Interviewer: The target is a DJ-1/PfpI domain-containing protein from Mycoplasmatota.

Target sequence: MKGLIVLGNGFEDVEAISVIDVLRRSKLEIDTVTNNKTLEVETAFGITLYAQKFLKDVNEKDYDFLVIPGGRAVRTVWGNDRDLPELITKFVTAKKLVAAICAGPLLVGRLGYYKDLPYTCFPGSETYITAGKYSPKEGVITAGNFITAKAMGYAIDFGLAIIEYLQGQRQREQIYQSIRGEL

Starting binder: GLALPSWDEAYRRAVARAIDSFRDPDEDDETVRDQFNYQLEELREDGDEAGQRELRRAYNEAMAARRRRR

Co-folded model of the target and the binder:
Amino acid sequence: MKGLIVLGNGFEDVEAISVIDVLRRSKLEIDTVTNNKTLEVETAFGITLYAQKFLKDVNEKDYDFLVIPGGRAVRTVWGNDRDLPELITKFVTAKKLVAAICAGPLLVGRLGYYKDLPYTCFPGSETYITAGKYSPKEGVITAGNFITAKAMGYAIDFGLAIIEYLQGQRQREQIYQSIRGEL
Amino acid sequence: GLALPSWDEAYRRAVARAIDSFRDPDEDDETVRDQFNYQLEELREDGDEAGQRELRRAYNEAMAARRRRR
Repeated sequence: MKGLIVLGNGFEDVEAISVIDVLRRSKLEIDTVTNNKTLEVETAFGITLYAQKFLKDVNEKDYDFLVIPGGRAVRTVWGNDRDLPELITKFVTAKKLVAAICAGPLLVGRLGYYKDLPYTCFPGSETYITAGKYSPKEGVITAGNFITAKAMGYAIDFGLAIIEYLQGQRQREQIYQSIRGEL
Repeated sequence: GLALPSWDEAYRRAVARAIDSFRDPDEDDETVRDQFNYQLEELREDGDEAGQRELRRAYNEAMAARRRRR
């Protein structure tokens, strides 16, 4: 199984990198994709790295799941992007997992895709979401083909929830123990 | 392609929804405060001084009204 994670200037460091780390430990492939003009991406806290691909060059059919981190990128880079909403819609229409954390859920929820489902997000960002059952006390929620997580402090649990969704509870538990040094 | 509202329109609607929440007696104070803080920060980052003053005024009026009802 192969996933996509979206990176853009100001993406939240821990939310993206810890998910990449945790998923790759579980032998899940994940490609980094950017809507920046170049493959160079600066994180919310000033780290410079390179994405593997441009968002405009990916085909949803080559991937099984999509991950959207938070950070100021949600408002300043992804909010006005024209390709990202189309990509999200392709994954949703194909009934593939779309996982989003922190402010990232607003990009999915503003399209109406959380209708009749519980979701969580960074507190206050739910003002962009017109449909769905806002559940602010939950750190991580799996519902339908969606996973949502509240904030950076839940980034590892968010990655573990993706593992559980794709590979099952036993694999989740093995990775949970391993990343804590409990073999 | 999918027809989407502009970000400016989505942003204005989100601010309006926050103000509606301030005025909703059934909305809890913590949710209202979180929405106020989120929208205030976005207005501040955009340099919208008039918007910040308007949001603060709406929030303060609503919170005063909430205190009187208790």

Designer: All structures and binding effects here are computed, not measured.

Interviewer: Binder residue A14, in helix 1, rests against target T127 and Y128. Does A14→R improve binding over the starting design, our baseline?

Designer: No, predicted binding declines sharply. The mutant has no reliable bound arrangement, so there are no new contacts to read. Arginine is probably too large for the space alanine occupies.

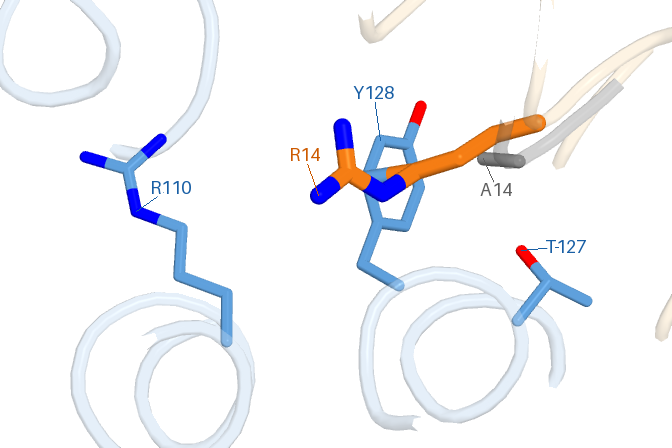
A14→R beside target R110, T127 and Y128, with the old side chain gray, the new one orange and target residues blue. Throughout, dashed lines are the polar contacts of just the one model drawn; the text goes by what most predictions agree on, which may be fewer bonds.

Interviewer: In helix 2, binder E42 lies against target R75 and Y128, forming a salt bridge with the first and a hydrogen bond with the second. What would you expect from E42→D?

Designer: Expect much weaker binding, with no dependable placement on the target. Aspartate keeps the charge but is one carbon shorter, which suggests that reach matters here.

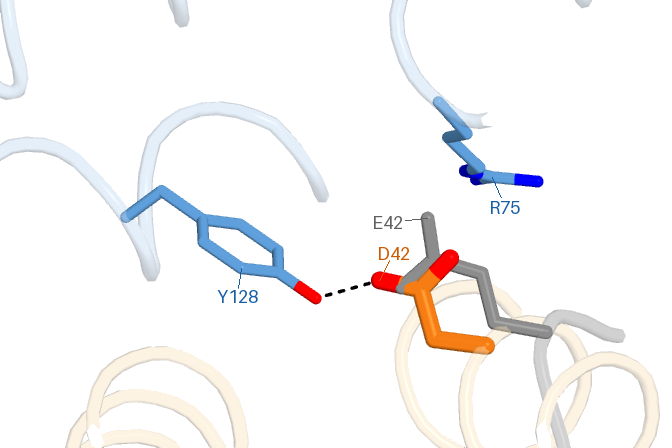
E42→D with target R75 and Y128.

Interviewer: Binder Y38, also in helix 2, covers target F122, G124 and S125. What's the likely effect of Y38→E?

Designer: Likely a large loss, and the predicted complex becomes uncertain. Glutamate removes the ring and brings a charge that is presumably costly to bury against this patch.

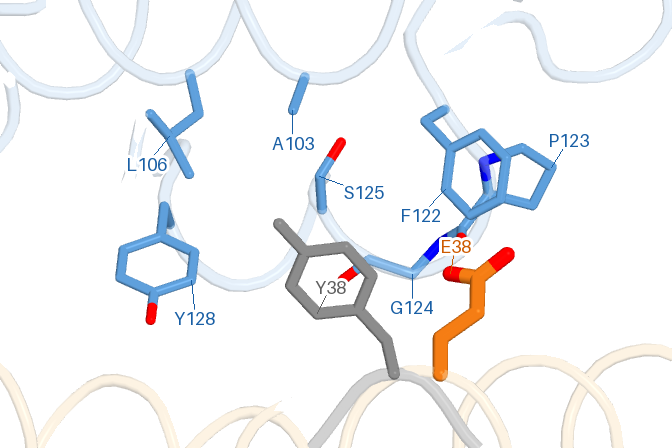
Y38→E laid onto the baseline's pose, near target F122, G124, S125 and Y128.

Interviewer: Its neighbor in the binder, Q39, hydrogen-bonds to target T127. Does Q39→F bind better than the baseline?

Designer: No, predicted binding is on a par, so Q39 stays. Phenylalanine gives up the hydrogen bond and leans on T127 and Y128. Binder L2, L4 and A10 gain contacts, while binder E42 loses its hold on Y128. The gains and losses may cancel.

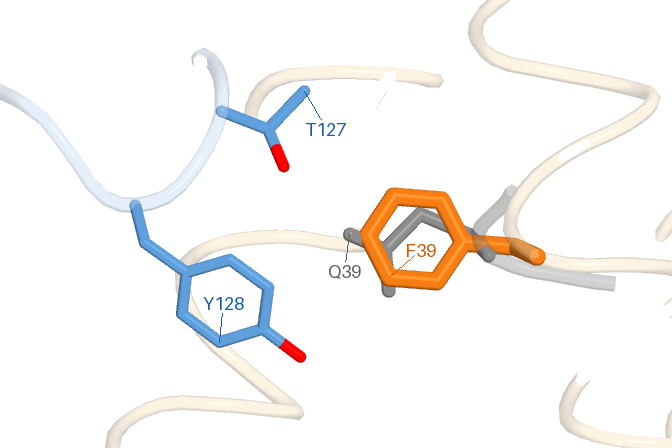
Q39→F with target T127 and Y128.

Interviewer: Binder A58 sits in helix 3 and makes no lasting contact with the target. What would you expect from A58→I?

Designer: Expect stronger binding, probably, and this mutant becomes the baseline. Isoleucine makes no lasting contact either. Binder R17 even loses its contact with target T130, and binder E42 its salt bridge to target R75, so the interface doesn't explain the gain. Better packing within the binder is one guess.

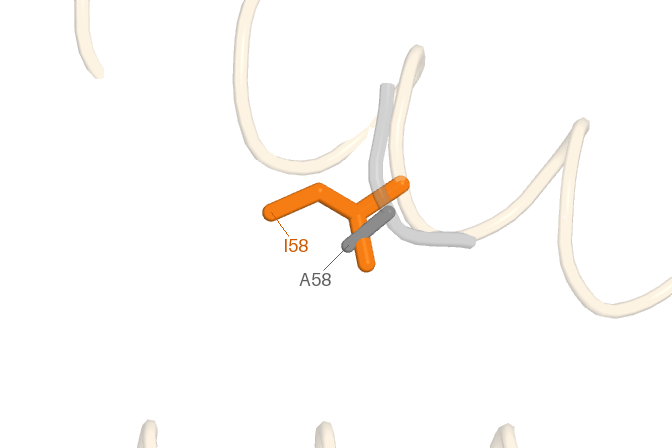
A58→I, with no target residue near enough to draw.

Interviewer: Back to binder Y38, over target F122, G124 and S125. What's the likely effect of Y38→F?

Designer: Likely no real change, and tyrosine stays. Phenylalanine covers the same residues plus target Y128, and binder R17 regains target T130. The ring seems to do the work, with the hydroxyl dispensable.

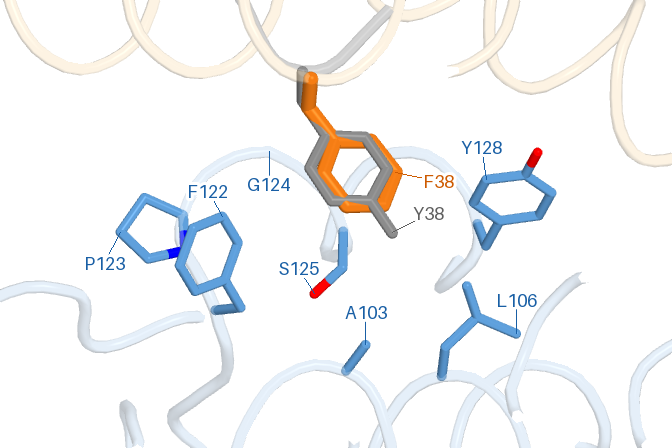
Y38→F near target F122, G124, S125 and Y128.

Interviewer: Binder A10, in helix 1, only grazes target Y128. Does A10→V improve binding?

Designer: No, it is predicted to be about level, so A10 remains. Valine reaches Y128 properly, as does binder Y38. Binder W7 gains contact with target R110 but loses a backbone hydrogen bond to target N80. The extra packing apparently brings no net benefit.

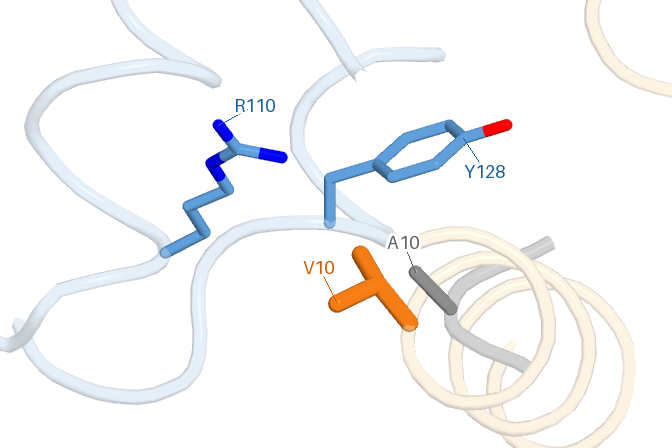
A10→V with target R110 and Y128.

Interviewer: Further along helix 1, binder R17 hydrogen-bonds to the backbone of target T127. What would you expect from R17→M?

Designer: Expect far weaker binding, with no convincing bound position. Methionine is long and flexible too, but it has neither the charge nor the hydrogen-bond donors. That polar tip may anchor this part of the helix.

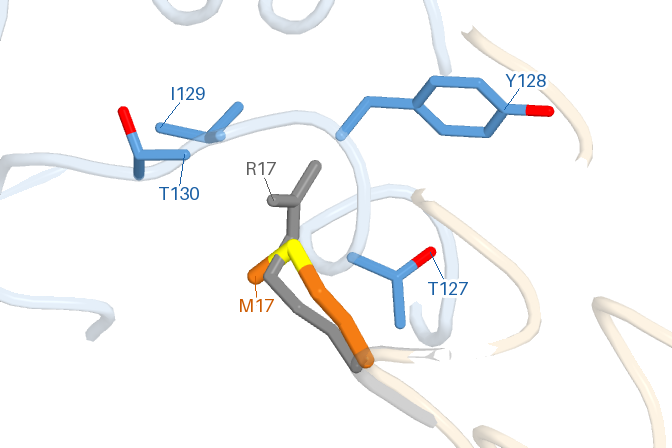
R17→M laid onto the baseline's pose, beside target T127, Y128, I129 and T130.

Interviewer: Binder A14 still sits against target T127 and Y128. What's the likely effect of A14→L?

Designer: Likely a heavy loss, again without a trustworthy model of the complex. Leucine is uncharged and fares as poorly as arginine, which points to size as the shared problem.

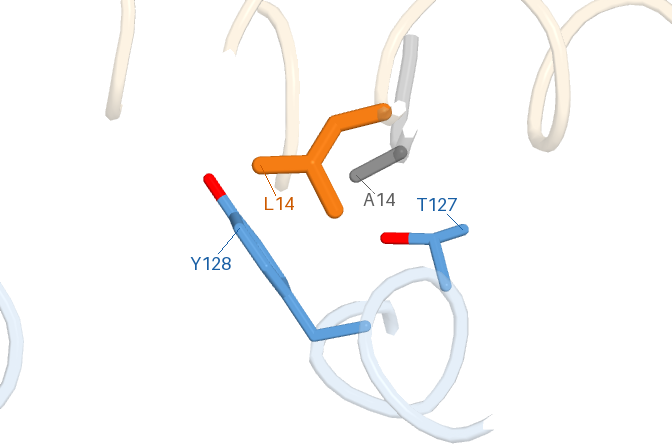
A14→L laid onto the baseline's pose, next to target T127 and Y128.

Interviewer: Binder Y11, in helix 1, just brushes target Y128. Does Y11→Q improve on the baseline?

Designer: Yes, predicted binding improves, and the baseline now carries A58→I + Y11→Q. Glutamine also only brushes Y128, so the contacts offer no explanation. A flexible polar side chain may suit this edge of the interface better than a bulky ring.

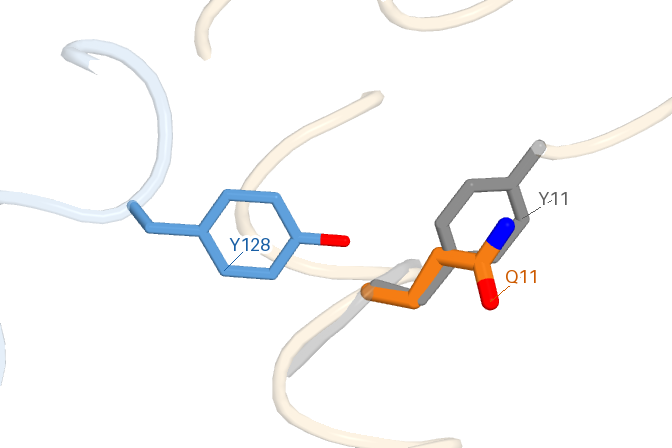
Y11→Q with target Y128.

Interviewer: Binder Q35, in helix 2, hydrogen-bonds to target E126 and lies along E126 and T127. What would you expect from Q35→A?

Designer: Expect much weaker binding. Alanine makes only glancing contact with target G124 and T127, and binder L2 comes away from target P85 and L111. Losing the amide's bond to E126 is a plausible cause.

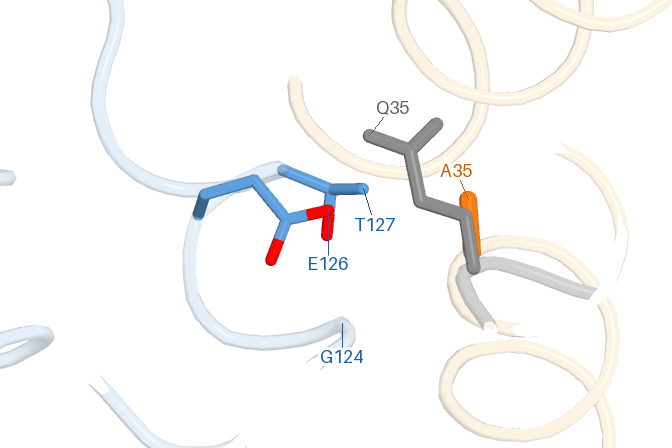
Q35→A with target G124, E126 and T127.

Interviewer: What's the likely effect of A14→P, at the binder position facing target T127 and Y128?

Designer: Likely a severe loss, with no clear docking arrangement. Proline is compact, but it lacks the backbone NH that a helix relies on and probably distorts helix 1. With arginine and leucine, it suggests this position needs both small size and a regular helix.

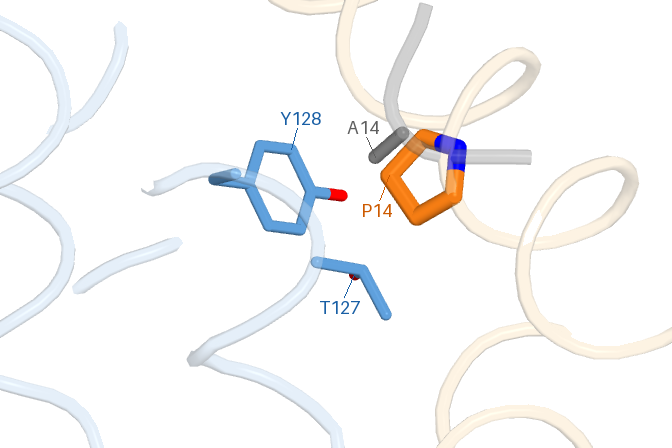
A14→P with target T127 and Y128.

Interviewer: Binder E45, in helix 2, forms a salt bridge with target R75. Is binding improved by E45→D?

Designer: No, predicted binding declines, though less than with E42→D. Aspartate still makes the salt bridge, so the contacts don't account for it. The shorter side chain may meet R75 less comfortably, and aspartate is generally less favorable in a helix.

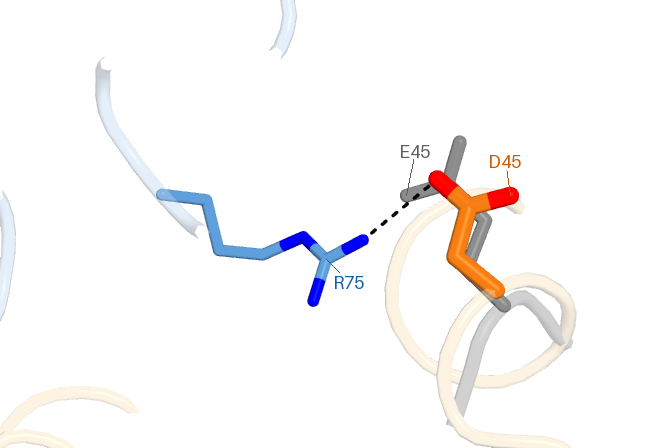
E45→D with target R75.

Interviewer: Binder Q39 still has its hydrogen bond to target T127. What would you expect from Q39→H?

Designer: Expect stronger binding, probably, so the substitution joins A58→I + Y11→Q in the baseline. Histidine keeps the hydrogen bond and adds contact with target Y128. Binder Q11 also settles against Y128, and binder L4 against target R110. Glutamine offers the bond and phenylalanine a ring, and histidine may do better by offering both.

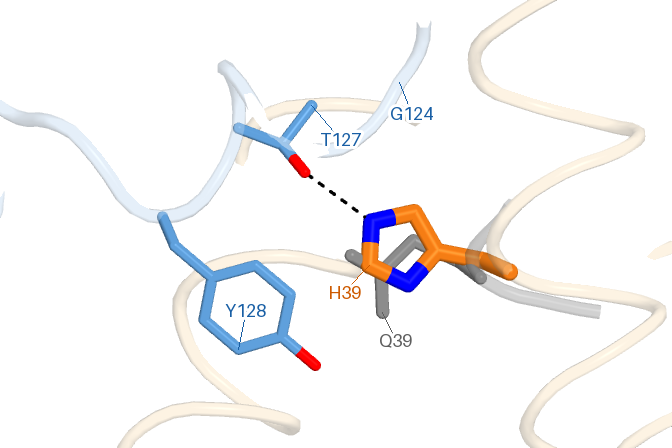
Q39→H with target G124, T127 and Y128.

Interviewer: In this baseline, binder Q35 hydrogen-bonds to target E126 and touches T127. What's the likely effect of Q35→N?

Designer: Likely a large loss. Asparagine still touches T127, but the bond to E126 is gone, presumably because its amide sits one carbon closer to the backbone. Alanine loses the same bond, which strengthens the case that it matters.

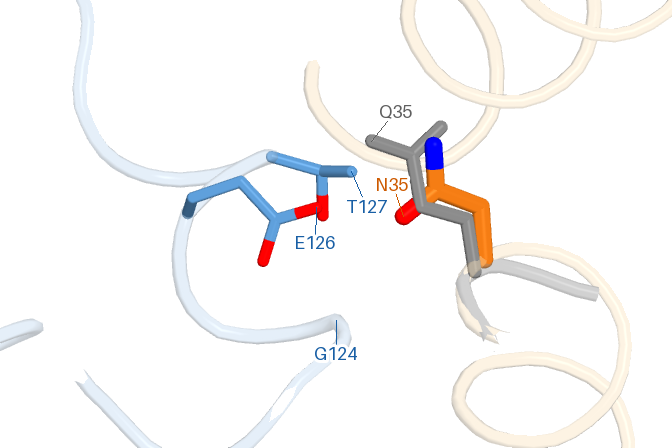
Q35→N with target G124, E126 and T127.

Interviewer: Binder Y38 now lies across target F122, G124, S125 and Y128. Does Y38→S improve binding?

Designer: No, predicted binding declines. Serine only skims target P123 and G124. Binder Q35 gains packing against target E126, but binder E42 loses its packing against Y128. The pattern suggests that an aromatic ring fills this patch, a small side chain leaves it uncovered, and a negative charge is worse still.

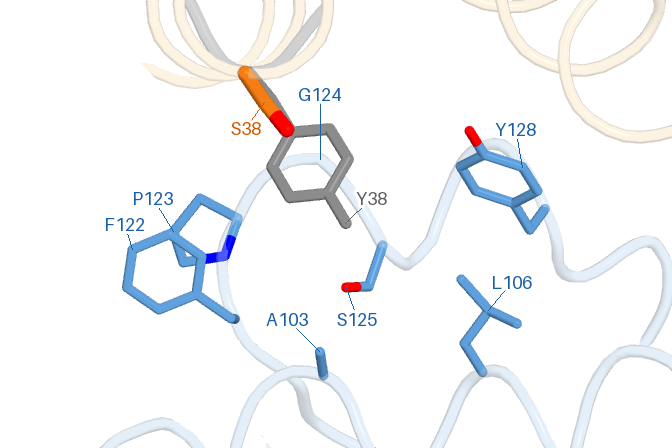
Y38→S near target F122, P123, G124, S125 and Y128.

Interviewer: Binder L2, in the N-terminal loop, rests on target L111. What would you expect from L2→F?

Designer: Expect roughly unchanged binding, so leucine stays. Phenylalanine touches the same L111 and gains nothing else. This peripheral spot seems to accept either hydrophobic side chain.

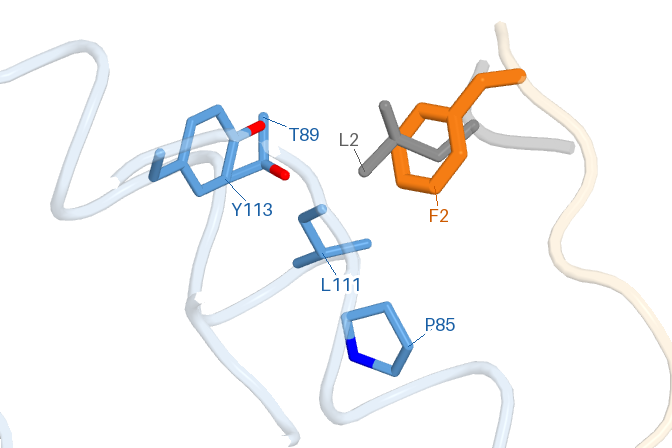
L2→F with target P85, T89, L111 and Y113.

Interviewer: Which design is best overall?

Designer: The one carrying Y11→Q + Q39→H + A58→I. It is predicted to bind far better than the starting design, with a confidently modelled interface.

Its sequence is: GLALPSWDEAQRRAVARAIDSFRDPDEDDETVRDQFNYHLEELREDGDEAGQRELRRIYNEAMAARRRRR

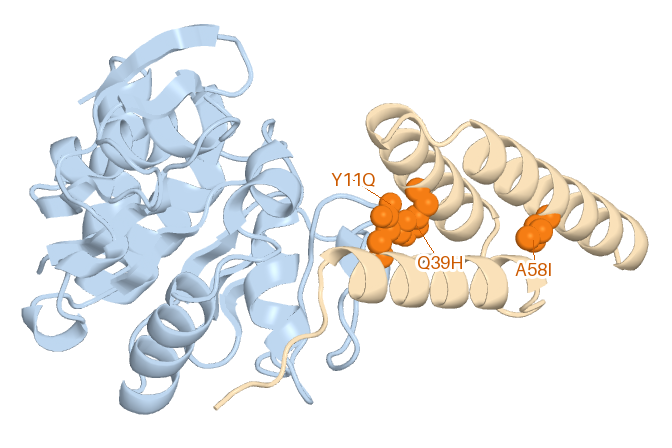
The whole final complex, with the target pale blue, the binder pale orange and the substituted side chains as orange spheres.

Interviewer: What does this target want from a binder?

Designer: The predictions favor two helices gathered around target residues 122 to 128, especially T127 and Y128. In binder helix 1, they favor alanine at 14 and an arginine at 17 that bonds to the backbone of T127. Glutamine is preferred to tyrosine at 11.

In binder helix 2, they favor glutamine at 35, long enough to reach target E126, and an aromatic ring at 38 over target F122, G124 and S125. Histidine at 39 both bonds to T127 and touches Y128. Binder E42, E45 and D46 form an acidic group around target R75, with glutamate preferred at 42 and 45.

Binder W7 lies against target R75, G79, L106 and Y128, binder L4 against target P85, R110 and L111, and binder D34 against target P123. None of these three is varied here, nor is D46, so their preferences are unknown. Binder positions 2 and 10 tolerate a somewhat larger hydrophobic residue without predicted gain, and isoleucine at 58 helps from outside the interface.

The predictions argue against bulk or proline at 14, losing the polar tip at 17, replacing the ring at 38 with a small or acidic residue, and shortening the side chains at 35, 42 or 45, even when their chemistry is preserved.